Client: The target is the addiction module toxin RelE from Pseudomonadota: MPLPNGVCRLKLKWTRRALQQLKEAQEYISKDNPAAANDVAKHIAEATHLLLTQSQLGRTGRVKGTREWVVNKTPYLLAYTVENNTLQILSVIHSKQNWPRSL

The starting antibody Fv, numbered sequentially along each chain, is: VH: QVQLQQSGGGSVKPGGSLKLSCSASGFTVSSYDMSWVRQTPEKRLEWVASMDTNGETYYPDTVKGRFTISRDTVKNIVYLQMSSLRSEDTAMYYCVRDDYPSLYWGQGTTVTVSS VL: DVLLTQTPLSLPVSLGEQASISCRSSQSVLSFILGGLLEWYLQKPGQSPKLLIYKVSERFSGVPDRFSGSGSGTDFTLKISRVEAEDLGIYYCFQEFNGIWTFGGGTKLEIK

Modelled complex:
Amino acid sequence: MPLPNGVCRLKLKWTRRALQQLKEAQEYISKDNPAAANDVAKHIAEATHLLLTQSQLGRTGRVKGTREWVVNKTPYLLAYTVENNTLQILSVIHSKQNWPRSL
Amino acid sequence: QVQLQQSGGGSVKPGGSLKLSCSASGFTVSSYDMSWVRQTPEKRLEWVASMDTNGETYYPDTVKGRFTISRDTVKNIVYLQMSSLRSEDTAMYYCVRDDYPSLYWGQGTTVTVSS
Amino acid sequence: DVLLTQTPLSLPVSLGEQASISCRSSQSVLSFILGGLLEWYLQKPGQSPKLLIYKVSERFSGVPDRFSGSGSGTDFTLKISRVEAEDLGIYYCFQEFNGIWTFGGGTKLEIK
Repeated sequence: MPLPNGVCRLKLKWTRRALQQLKEAQEYISKDNPAAANDVAKHIAEATHLLLTQSQLGRTGRVKGTREWVVNKTPYLLAYTVENNTLQILSVIHSKQNWPRSL
Repeated sequence: QVQLQQSGGGSVKPGGSLKLSCSASGFTVSSYDMSWVRQTPEKRLEWVASMDTNGETYYPDTVKGRFTISRDTVKNIVYLQMSSLRSEDTAMYYCVRDDYPSLYWGQGTTVTVSS
Repeated sequence: DVLLTQTPLSLPVSLGEQASISCRSSQSVLSFILGGLLEWYLQKPGQSPKLLIYKVSERFSGVPDRFSGSGSGTDFTLKISRVEAEDLGIYYCFQEFNGIWTFGGGTKLEIK
């Protein structure tokens, strides 16, 4: 498990899939409750920045080579990897969705 | 010792082409995100091209279709091919290595596009 | 498509005074994430830009503590508590995300 421990200067990237999932989550919530959509976006951002500092906090993910972090106060989790001094967000997954076979 | 040595600048008329070179030593160009940033006479910094470690390239709309970033991993050189040059492309062009959080800049090379 | 707008464009100061430079990003669905990636650079005459602040408020190694960054969302500020002669030059805010680089327009810090 070659996750860099103690590296506080990770670069952030998001896959196209993860960005689309974030956009879809925002749009879905915002239809009925724009303030809640903003709160979810804020919590996802906070989780992302925490992981940039402490990437080892996520549990071992369901997809080999990945880690997972449940976003506080939301039903979402982040699936991510850390390779080549880069934190890459692979997916933003709602807890009630079927888990994908690949990220 | 990390070094970025740039060459290939000069003067050219509108519509012309130039190819800038950035010779790297002390590191392998494919191991870092590499970028070209220009500084206009008005001292604005404008990003014009990036290549990530996987070889994927990115451009702003202002130069897309006219500028191409490439690399030669054997010679350890990053290039910027510029075509259909315009007067607003006049600037000091920098080769930049992304060593997050900091940027490592080459010495710069001047490109002047004028009649 | 993120734009970074810096104000002021020129900031004349006396040595020893406080300086304050503002950077505002355009609003987007990603503004909370991009905001946390904001950096500040100083370009002294004849030199390339050098990193001062990253992640909004983290001073880079060797940067004096008279430099501080703050802000959240779309509004960010760089402060210099007591301007010294070596602080003169052009300041840029900067964000990078997924290979896309955005610089603010620059703020020239100069002596009154």

Consultant: Every structure here is a computed model, and every binding outcome is a prediction drawn from those models.

Client: Round one is heavy p.Asp98Glu + p.Ser102Asp. Asp98, in CDR-H3, forms a salt bridge with target Lys11, while Ser102 has no steady contact.

Consultant: The pair is predicted to improve binding and becomes the incumbent. Glu98 keeps the bridge, and Asp102 stays off the target. Longer reach or extra negative charge may suit this basic patch.

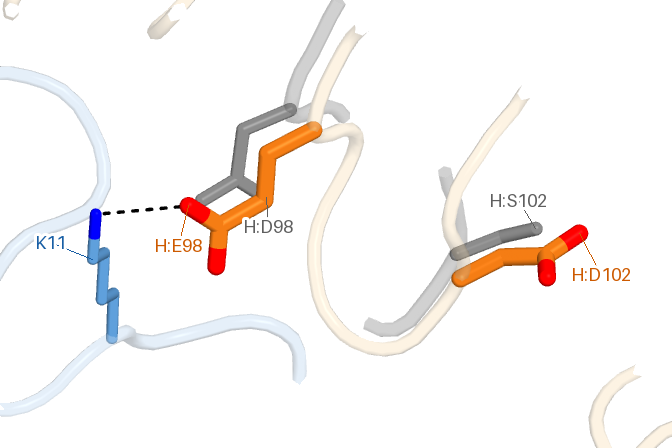
Heavy p.Asp98Glu + p.Ser102Asp near target Lys11, with old side chains gray, new ones orange and target residues blue. These views use one predicted model apiece and draw its polar contacts as dashes; the text counts only contacts that most of the models share.

Client: What about heavy p.Glu98Asp with light p.Ile33Val + p.Gly36Asp + p.Tyr54His? Glu98 bridges to target Lys11, Ile33 rests against Trp14 and Ala45, Gly36 grazes His49, and Tyr54 lacks a steady partner.

Consultant: This is a poorer predicted binder, with no reliable pose to inspect. Valine may underfill the hydrophobic site, but any of the four could be responsible.

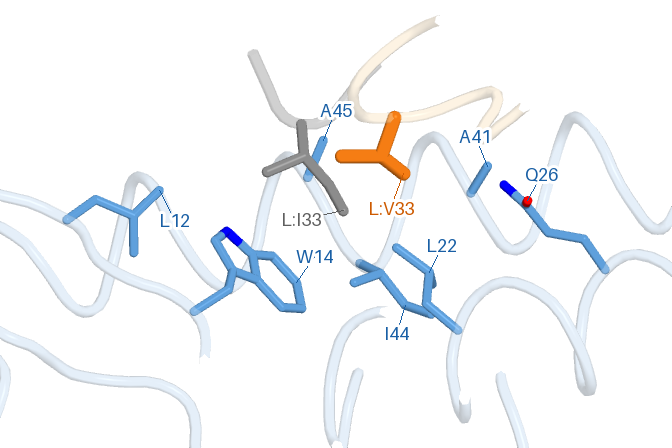
Light p.Ile33Val beside target Trp14 and Ala45.

Client: Next is heavy p.Asp33Asn + p.Tyr100Phe with light p.Ile33Leu + p.Asn98Lys. Asp33 pairs with target Lys11, Tyr100 lies against Arg9 and Leu10, and Ile33 meets Trp14 and Ala45. Asn98 touches Lys13 and hydrogen-bonds to Trp14's backbone.

Consultant: Affinity is expected to fall sharply, and the model cannot place the antibody with confidence. Removing an acid and adding a lysine near target lysines is plausibly costly.

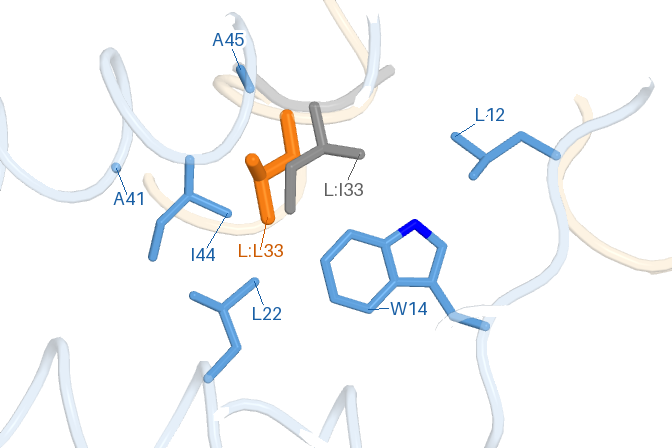
Light p.Ile33Leu among target Leu12, Trp14 and Ala45.

Client: And heavy p.Glu98Lys with light p.Phe32Tyr + p.Gly36Tyr + p.Glu96Ile? Both glutamates bridge to target Lys11, Phe32 sits on Ala41, and Gly36 brushes His49.

Consultant: These are predicted to impair binding severely, leaving no trustworthy pose. Target Lys11 would lose acidic partners and face a like charge, a likely contributor.

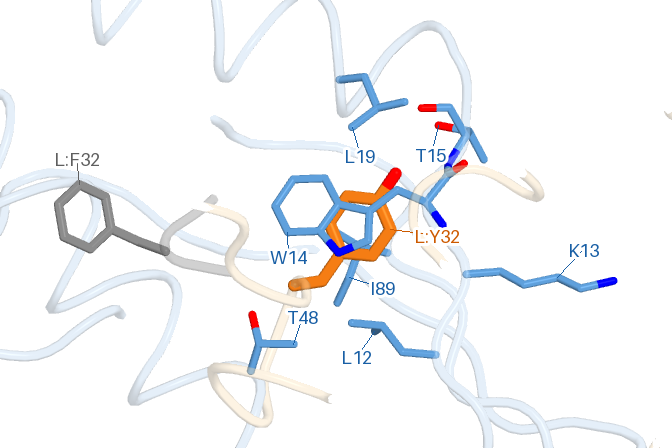
Light p.Phe32Tyr laid onto the earlier design's pose, with target Trp14, Leu19 and Thr48.

Client: Take heavy p.Asp33Glu + p.Glu98Arg with light p.Ile33Pro + p.Ser61Asn. The two acids engage target Lys11, Ile33 contacts Trp14 and Ala45, and Ser61 makes no lasting contact.

Consultant: The result is a far poorer predicted binder whose placement is uncertain. Arginine could repel Lys11, and proline could distort CDR-L1.

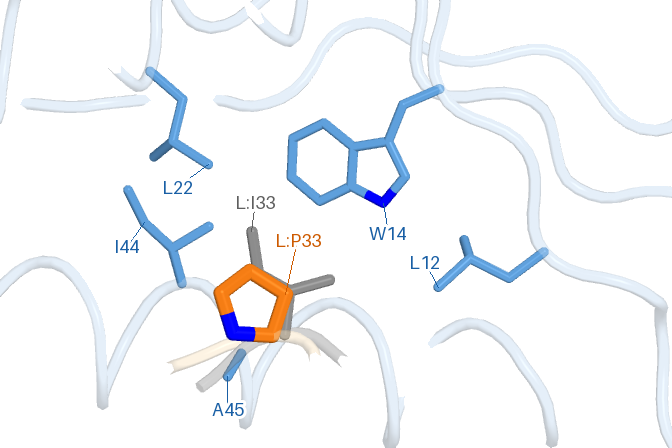
Light p.Ile33Pro near target Trp14 and Ala45.

Client: How about light p.Leu30Tyr + p.Phe32Ile? Leu30 only skims target Leu19, and Phe32 leans on Ala41.

Consultant: A large drop in affinity is expected. Without a dependable pose the cause is unclear, though a branched side chain may be a poor stand-in for the flat ring at light 32.

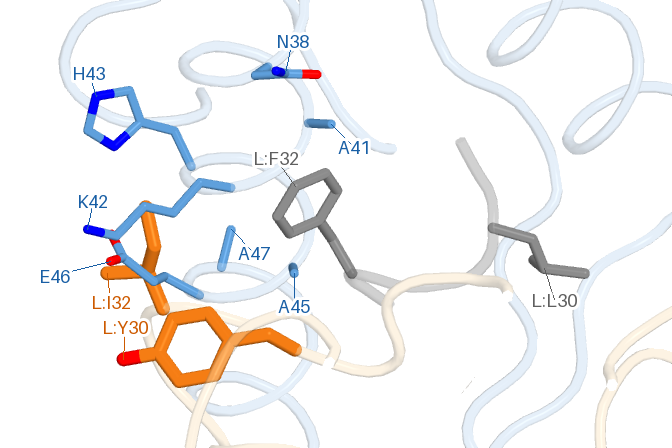
Light p.Leu30Tyr + p.Phe32Ile laid onto the earlier design's pose, with target Asn38, Ala41 and Lys42.

Client: Then comes light p.Ile33Tyr + p.Leu37Tyr. Ile33 nestles against target Trp14 and Ala45, and Leu37 against Leu12.

Consultant: Predicted binding is badly impaired, and no convincing complex emerges. Bulky, polar-tipped rings may not fit where compact aliphatic side chains sit.

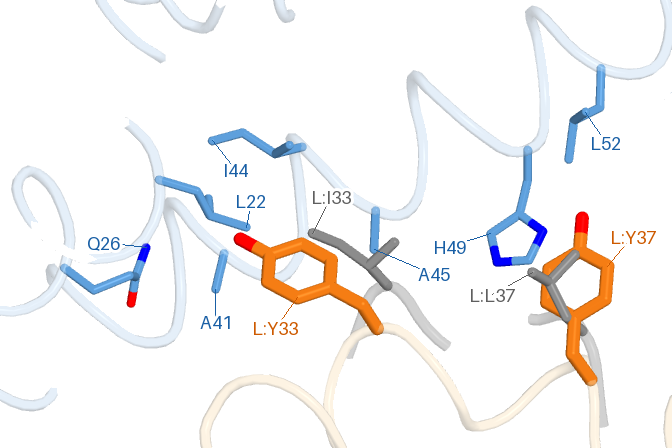
Light p.Ile33Tyr + p.Leu37Tyr near target Ala45, His49 and Leu52.

Client: What of light p.Ile33Arg + p.Asn98Tyr? Ile33 has its contacts with target Trp14 and Ala45, while Asn98 touches Lys13 and Trp14, bonding to the latter's backbone.

Consultant: They are expected to reduce affinity greatly, with the pose unresolved. Arginine would bring charge into a greasy site, and tyrosine probably cannot reproduce the short amide's hydrogen bond.

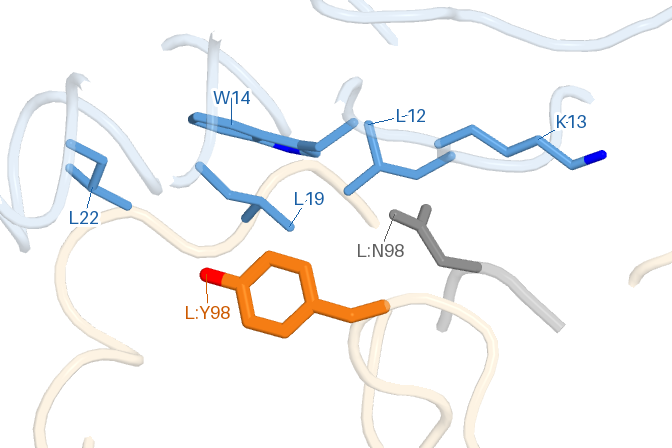
Light p.Asn98Tyr laid onto the earlier design's pose, with target Lys13 and Trp14.

Client: Consider heavy p.Asp33Gly + p.Tyr100Trp with light p.Tyr54Leu + p.Phe97Gln. Asp33 pairs with target Lys11, Tyr100 covers Arg9 and Leu10, Phe97 meets Trp14 and Leu19, and Tyr54 has no steady contact.

Consultant: This makes a much poorer predicted binder, again lacking a credible pose. Giving up both a salt bridge and hydrophobic packing could explain it.

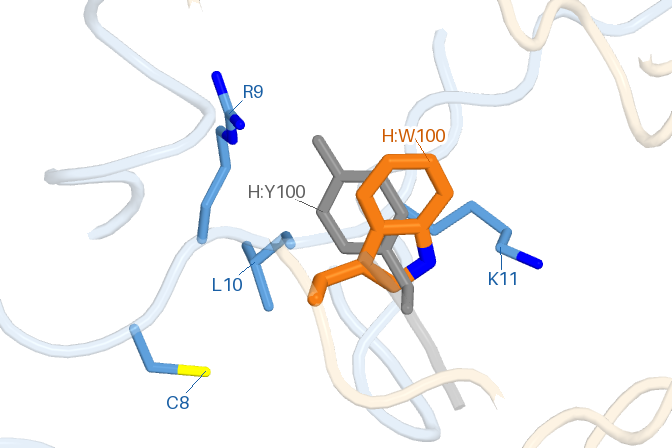
Heavy p.Tyr100Trp beside target Arg9, Leu10 and Lys11.

Client: And light p.Leu30Gln + p.Ile33Leu? Leu30 just reaches target Leu19, and Ile33 presses on Trp14 and Ala45.

Consultant: The pair is predicted to impair binding heavily, and the model settles on no firm arrangement. Isoleucine's exact branching may matter, or light 30 may need to stay nonpolar.

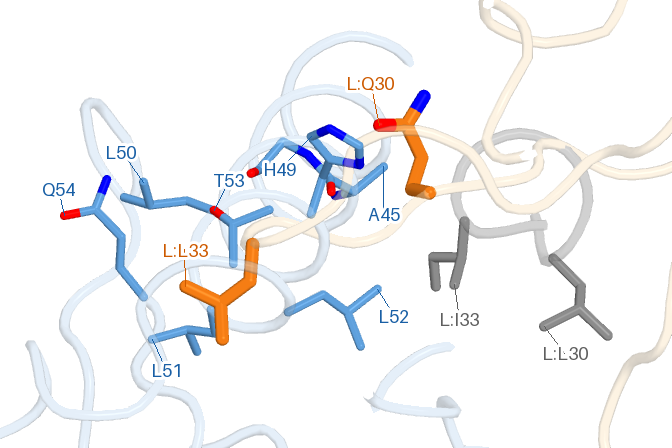
Light p.Leu30Gln + p.Ile33Leu laid onto the earlier design's pose, with target Ala45, His49 and Leu52.

Client: Now light p.Phe32His + p.Gly36Met. Phe32 rests on target Ala41, and Gly36 hardly contacts His49.

Consultant: These are expected to enhance affinity, and they join the incumbent. His32 hydrogen-bonds to target Asn38 and lies against Ala41 and Lys42. Met36 reaches Thr48 and His49, although light Val29 loses Leu22. A small polar ring and a flexible side chain seem to complement this helix, but their shares cannot be separated.

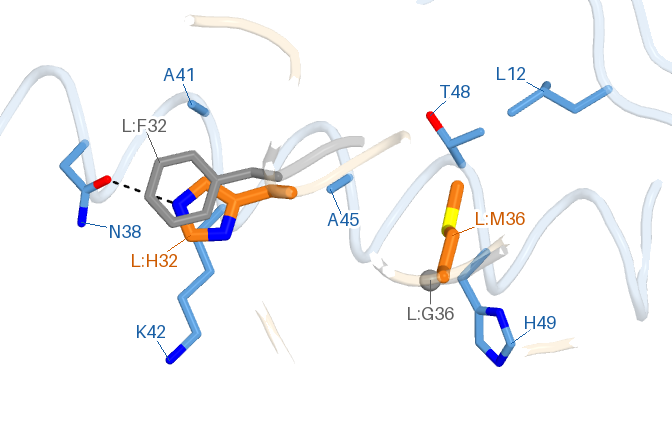
Light p.Phe32His + p.Gly36Met along target Asn38, Ala41, Lys42, Thr48 and His49.

Client: What happens with heavy p.Asp33Thr + p.Tyr100Arg? Asp33 now bridges to target Lys11 and Lys13, and Tyr100 spans Arg9, Leu10 and Lys11.

Consultant: Expected affinity drops steeply. Thr33 keeps only a hydrogen bond to Lys11, and Arg100 scarcely meets Arg9. Light Lys55 gains target His49, but light Glu96 loses its bridge and light Met36 leaves Thr48. The shift toward positive charge probably suits this basic stretch poorly.

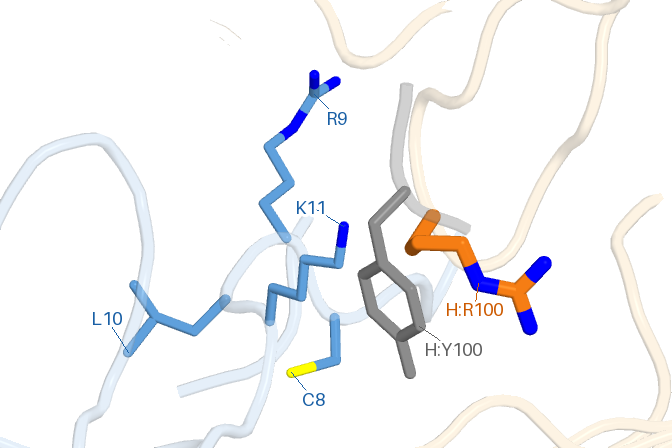
Heavy p.Tyr100Arg beside target Arg9, Leu10 and Lys11.

Client: Next, heavy p.Tyr100Pro with light p.Val56Ile + p.Gly99Asp + p.Trp101Leu. Tyr100 lies along target Arg9 through Lys11, and the other three have no steady contacts.

Consultant: This is a far better predicted binder and the new incumbent. The pose shifts. Pro100 sits against target Arg9 with a backbone-to-backbone hydrogen bond, and Asp99 bridges to Lys11 and Lys13. Ile56 and Leu101 stay off the target.

Heavy Asn54 gains target Asn84 and heavy Tyr58 bonds to Lys13, while light Met36, Leu37 and Phe97 give up Thr48, Leu12 and Leu19 respectively. The added acid and a stiffer CDR-H3 are plausible reasons, though neither is tested alone.

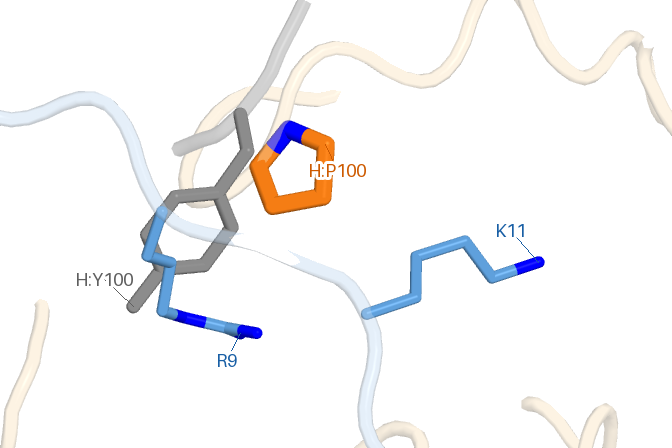
Heavy p.Tyr100Pro near target Arg9 and Lys11, with the old binder laid onto the new pose.

Client: How about heavy p.Asp33Glu with light p.Glu39Asp? Asp33 lies against target Lys11 and bridges to it, and Glu39 pairs with Arg9.

Consultant: Although charge is conserved, they are predicted to impair binding greatly. Glu33 keeps its bridge, but Asp39 loses Arg9. Heavy Asp52 gains a bridge to target Lys13, yet heavy Asn54 and Tyr58 disengage and light Asn98 loses its backbone bond to Leu12. Side-chain length appears to matter too.

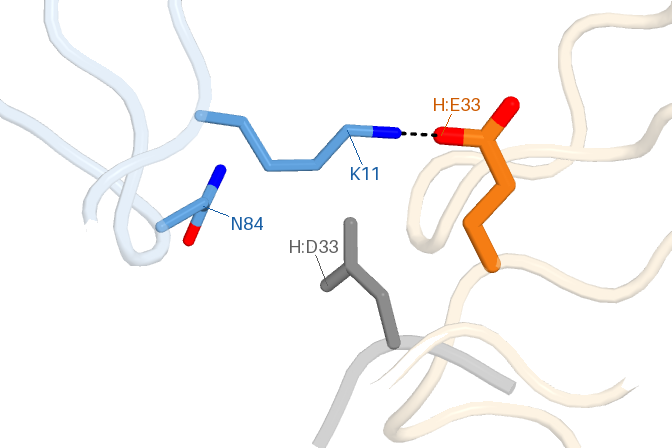
Heavy p.Asp33Glu near target Lys11 and Asn84.

Client: And heavy p.Tyr32Asp with light p.Asp99Tyr? Tyr32 grazes target Pro2, and Asp99 bridges to Lys11 and Lys13.

Consultant: The combination is expected to reduce affinity. Asp32 finds no steady partner. Tyr99 lies against both lysines and hydrogen-bonds to target Thr86, while heavy Tyr58 loses its bond to Lys13. The new packing seemingly cannot repay the lost charge pairing.

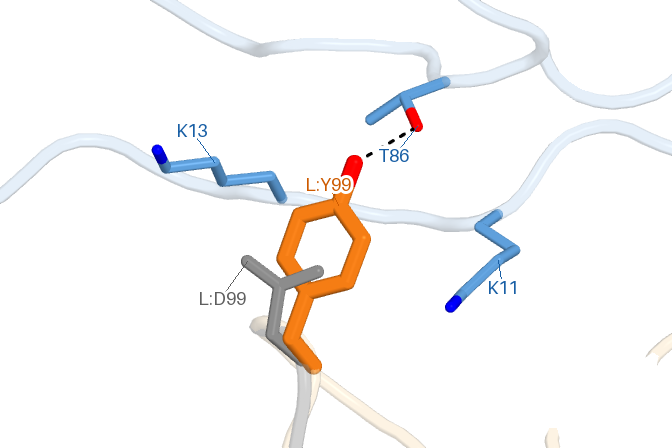
Light p.Asp99Tyr among target Lys11, Lys13 and Thr86.

Client: Take heavy p.Thr53Leu with light p.Ile33Phe. Thr53 brushes target Asn84 and Asn85. Ile33 contacts Trp14 and Ala45, and its backbone bonds to His49.

Consultant: That gives a much poorer predicted binder. Leu53 rests on Asn84, and Phe33 touches Leu12, Ala45, Thr48 and His49 but loses Trp14 and the hydrogen bond. Light Glu39 parts from target Arg9, and light Phe97 and Asn98 lose contacts with Leu12. The larger ring may push its neighbors out of position.

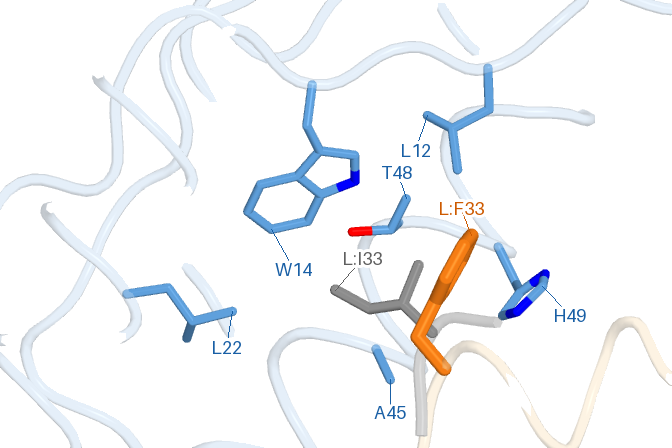
Light p.Ile33Phe among target Leu12, Trp14, Ala45 and His49.

Client: What about heavy p.Glu98Asp + p.Pro100Thr with light p.Val29Leu + p.His32Phe? Glu98 pairs with target Lys11, Pro100 holds Arg9, and Val29 meets Leu22 and Gln26. His32 bonds to Asn38 and touches Ala41 and Lys42.

Consultant: Predicted binding suffers badly. Asp98 still bridges, but Thr100 trades Arg9 for Lys11, and Leu29 only skims Lys23 and Gln26. Phe32 keeps the packing without the hydrogen bond. Light Glu39 also loses Arg9, and heavy Asn54 and Tyr58 let go. These lost polar contacts probably add up.

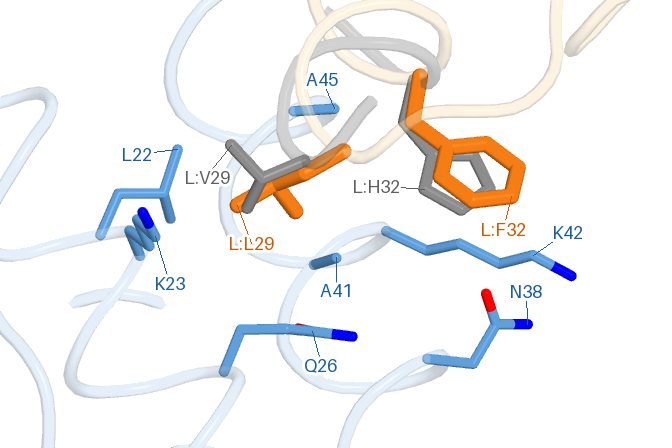
Light p.Val29Leu + p.His32Phe near target Leu22, Gln26, Asn38 and Ala41.

Client: And light p.Met36Thr + p.Phe97Leu? Met36 lies on target His49, and Phe97 on Leu12 and Trp14.

Consultant: A large loss of affinity is expected. Thr36 has no steady contact, and Leu97 retains only Leu12. Heavy Asp33 and Asp52 gain bridges to target Lys13, but heavy Asn54, Tyr58 and Pro100 lose contacts. The smaller side chains likely leave the surface underfilled.

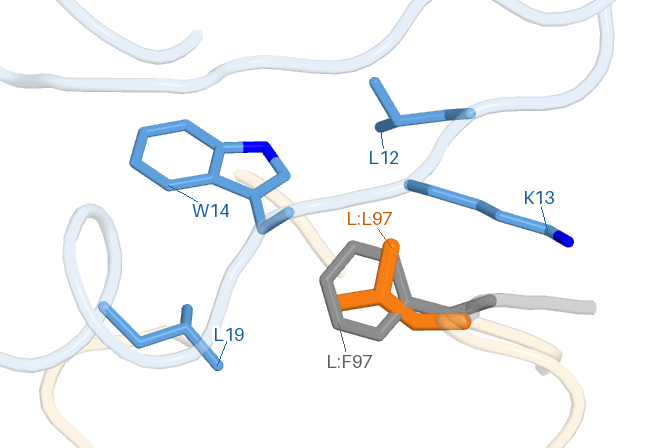
Light p.Phe97Leu near target Leu12, Trp14 and Leu19.

Client: Which design comes out best overall?

Consultant: The incumbent from round thirteen, carrying heavy p.Asp98Glu + p.Tyr100Pro + p.Ser102Asp and light p.Phe32His + p.Gly36Met + p.Val56Ile + p.Gly99Asp + p.Trp101Leu. It is a far better predicted binder than the start, with a confidently modeled interface. Its sequence is: VH: QVQLQQSGGGSVKPGGSLKLSCSASGFTVSSYDMSWVRQTPEKRLEWVASMDTNGETYYPDTVKGRFTISRDTVKNIVYLQMSSLRSEDTAMYYCVREDPPDLYWGQGTTVTVSS VL: DVLLTQTPLSLPVSLGEQASISCRSSQSVLSHILGMLLEWYLQKPGQSPKLLIYKISERFSGVPDRFSGSGSGTDFTLKISRVEAEDLGIYYCFQEFNDILTFGGGTKLEIK

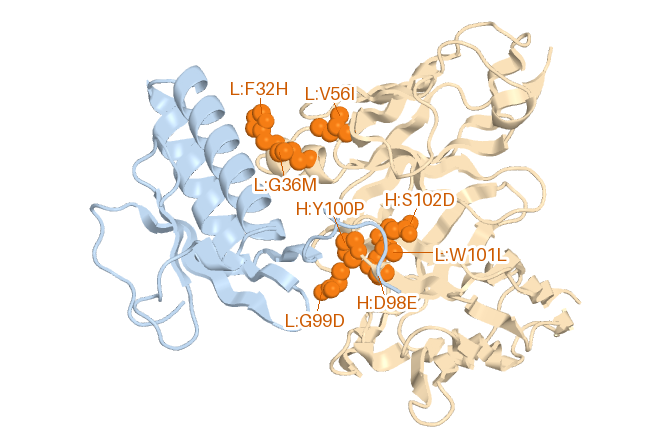
The whole final complex, with the target pale blue, the binder pale orange and side chains that differ from the start as orange spheres.

Client: So what does this target want from a binder?

Consultant: The predictions favor acids around its basic strand. Heavy Asp33 and Glu98 and light Glu96 and Asp99 surround target Lys11, with Asp99 also reaching Lys13 and light Glu39 pairing with Arg9. Heavy Pro100 and light Asn98 add hydrogen bonds to the target's backbone.

They also favor closely fitted packing: isoleucine at light 33 against target Trp14 and Ala45, phenylalanine at light 97 against Leu12 and Trp14, and flexible methionine at light 36 against His49. At light 32, histidine supplies both a ring and a hydrogen bond to target Asn38.

They disfavor positive charge near the target's lysines, removing or resizing those acids, and replacing light Ile33, even with a close relative. Since every round combines substitutions, each preference for a single position remains an inference.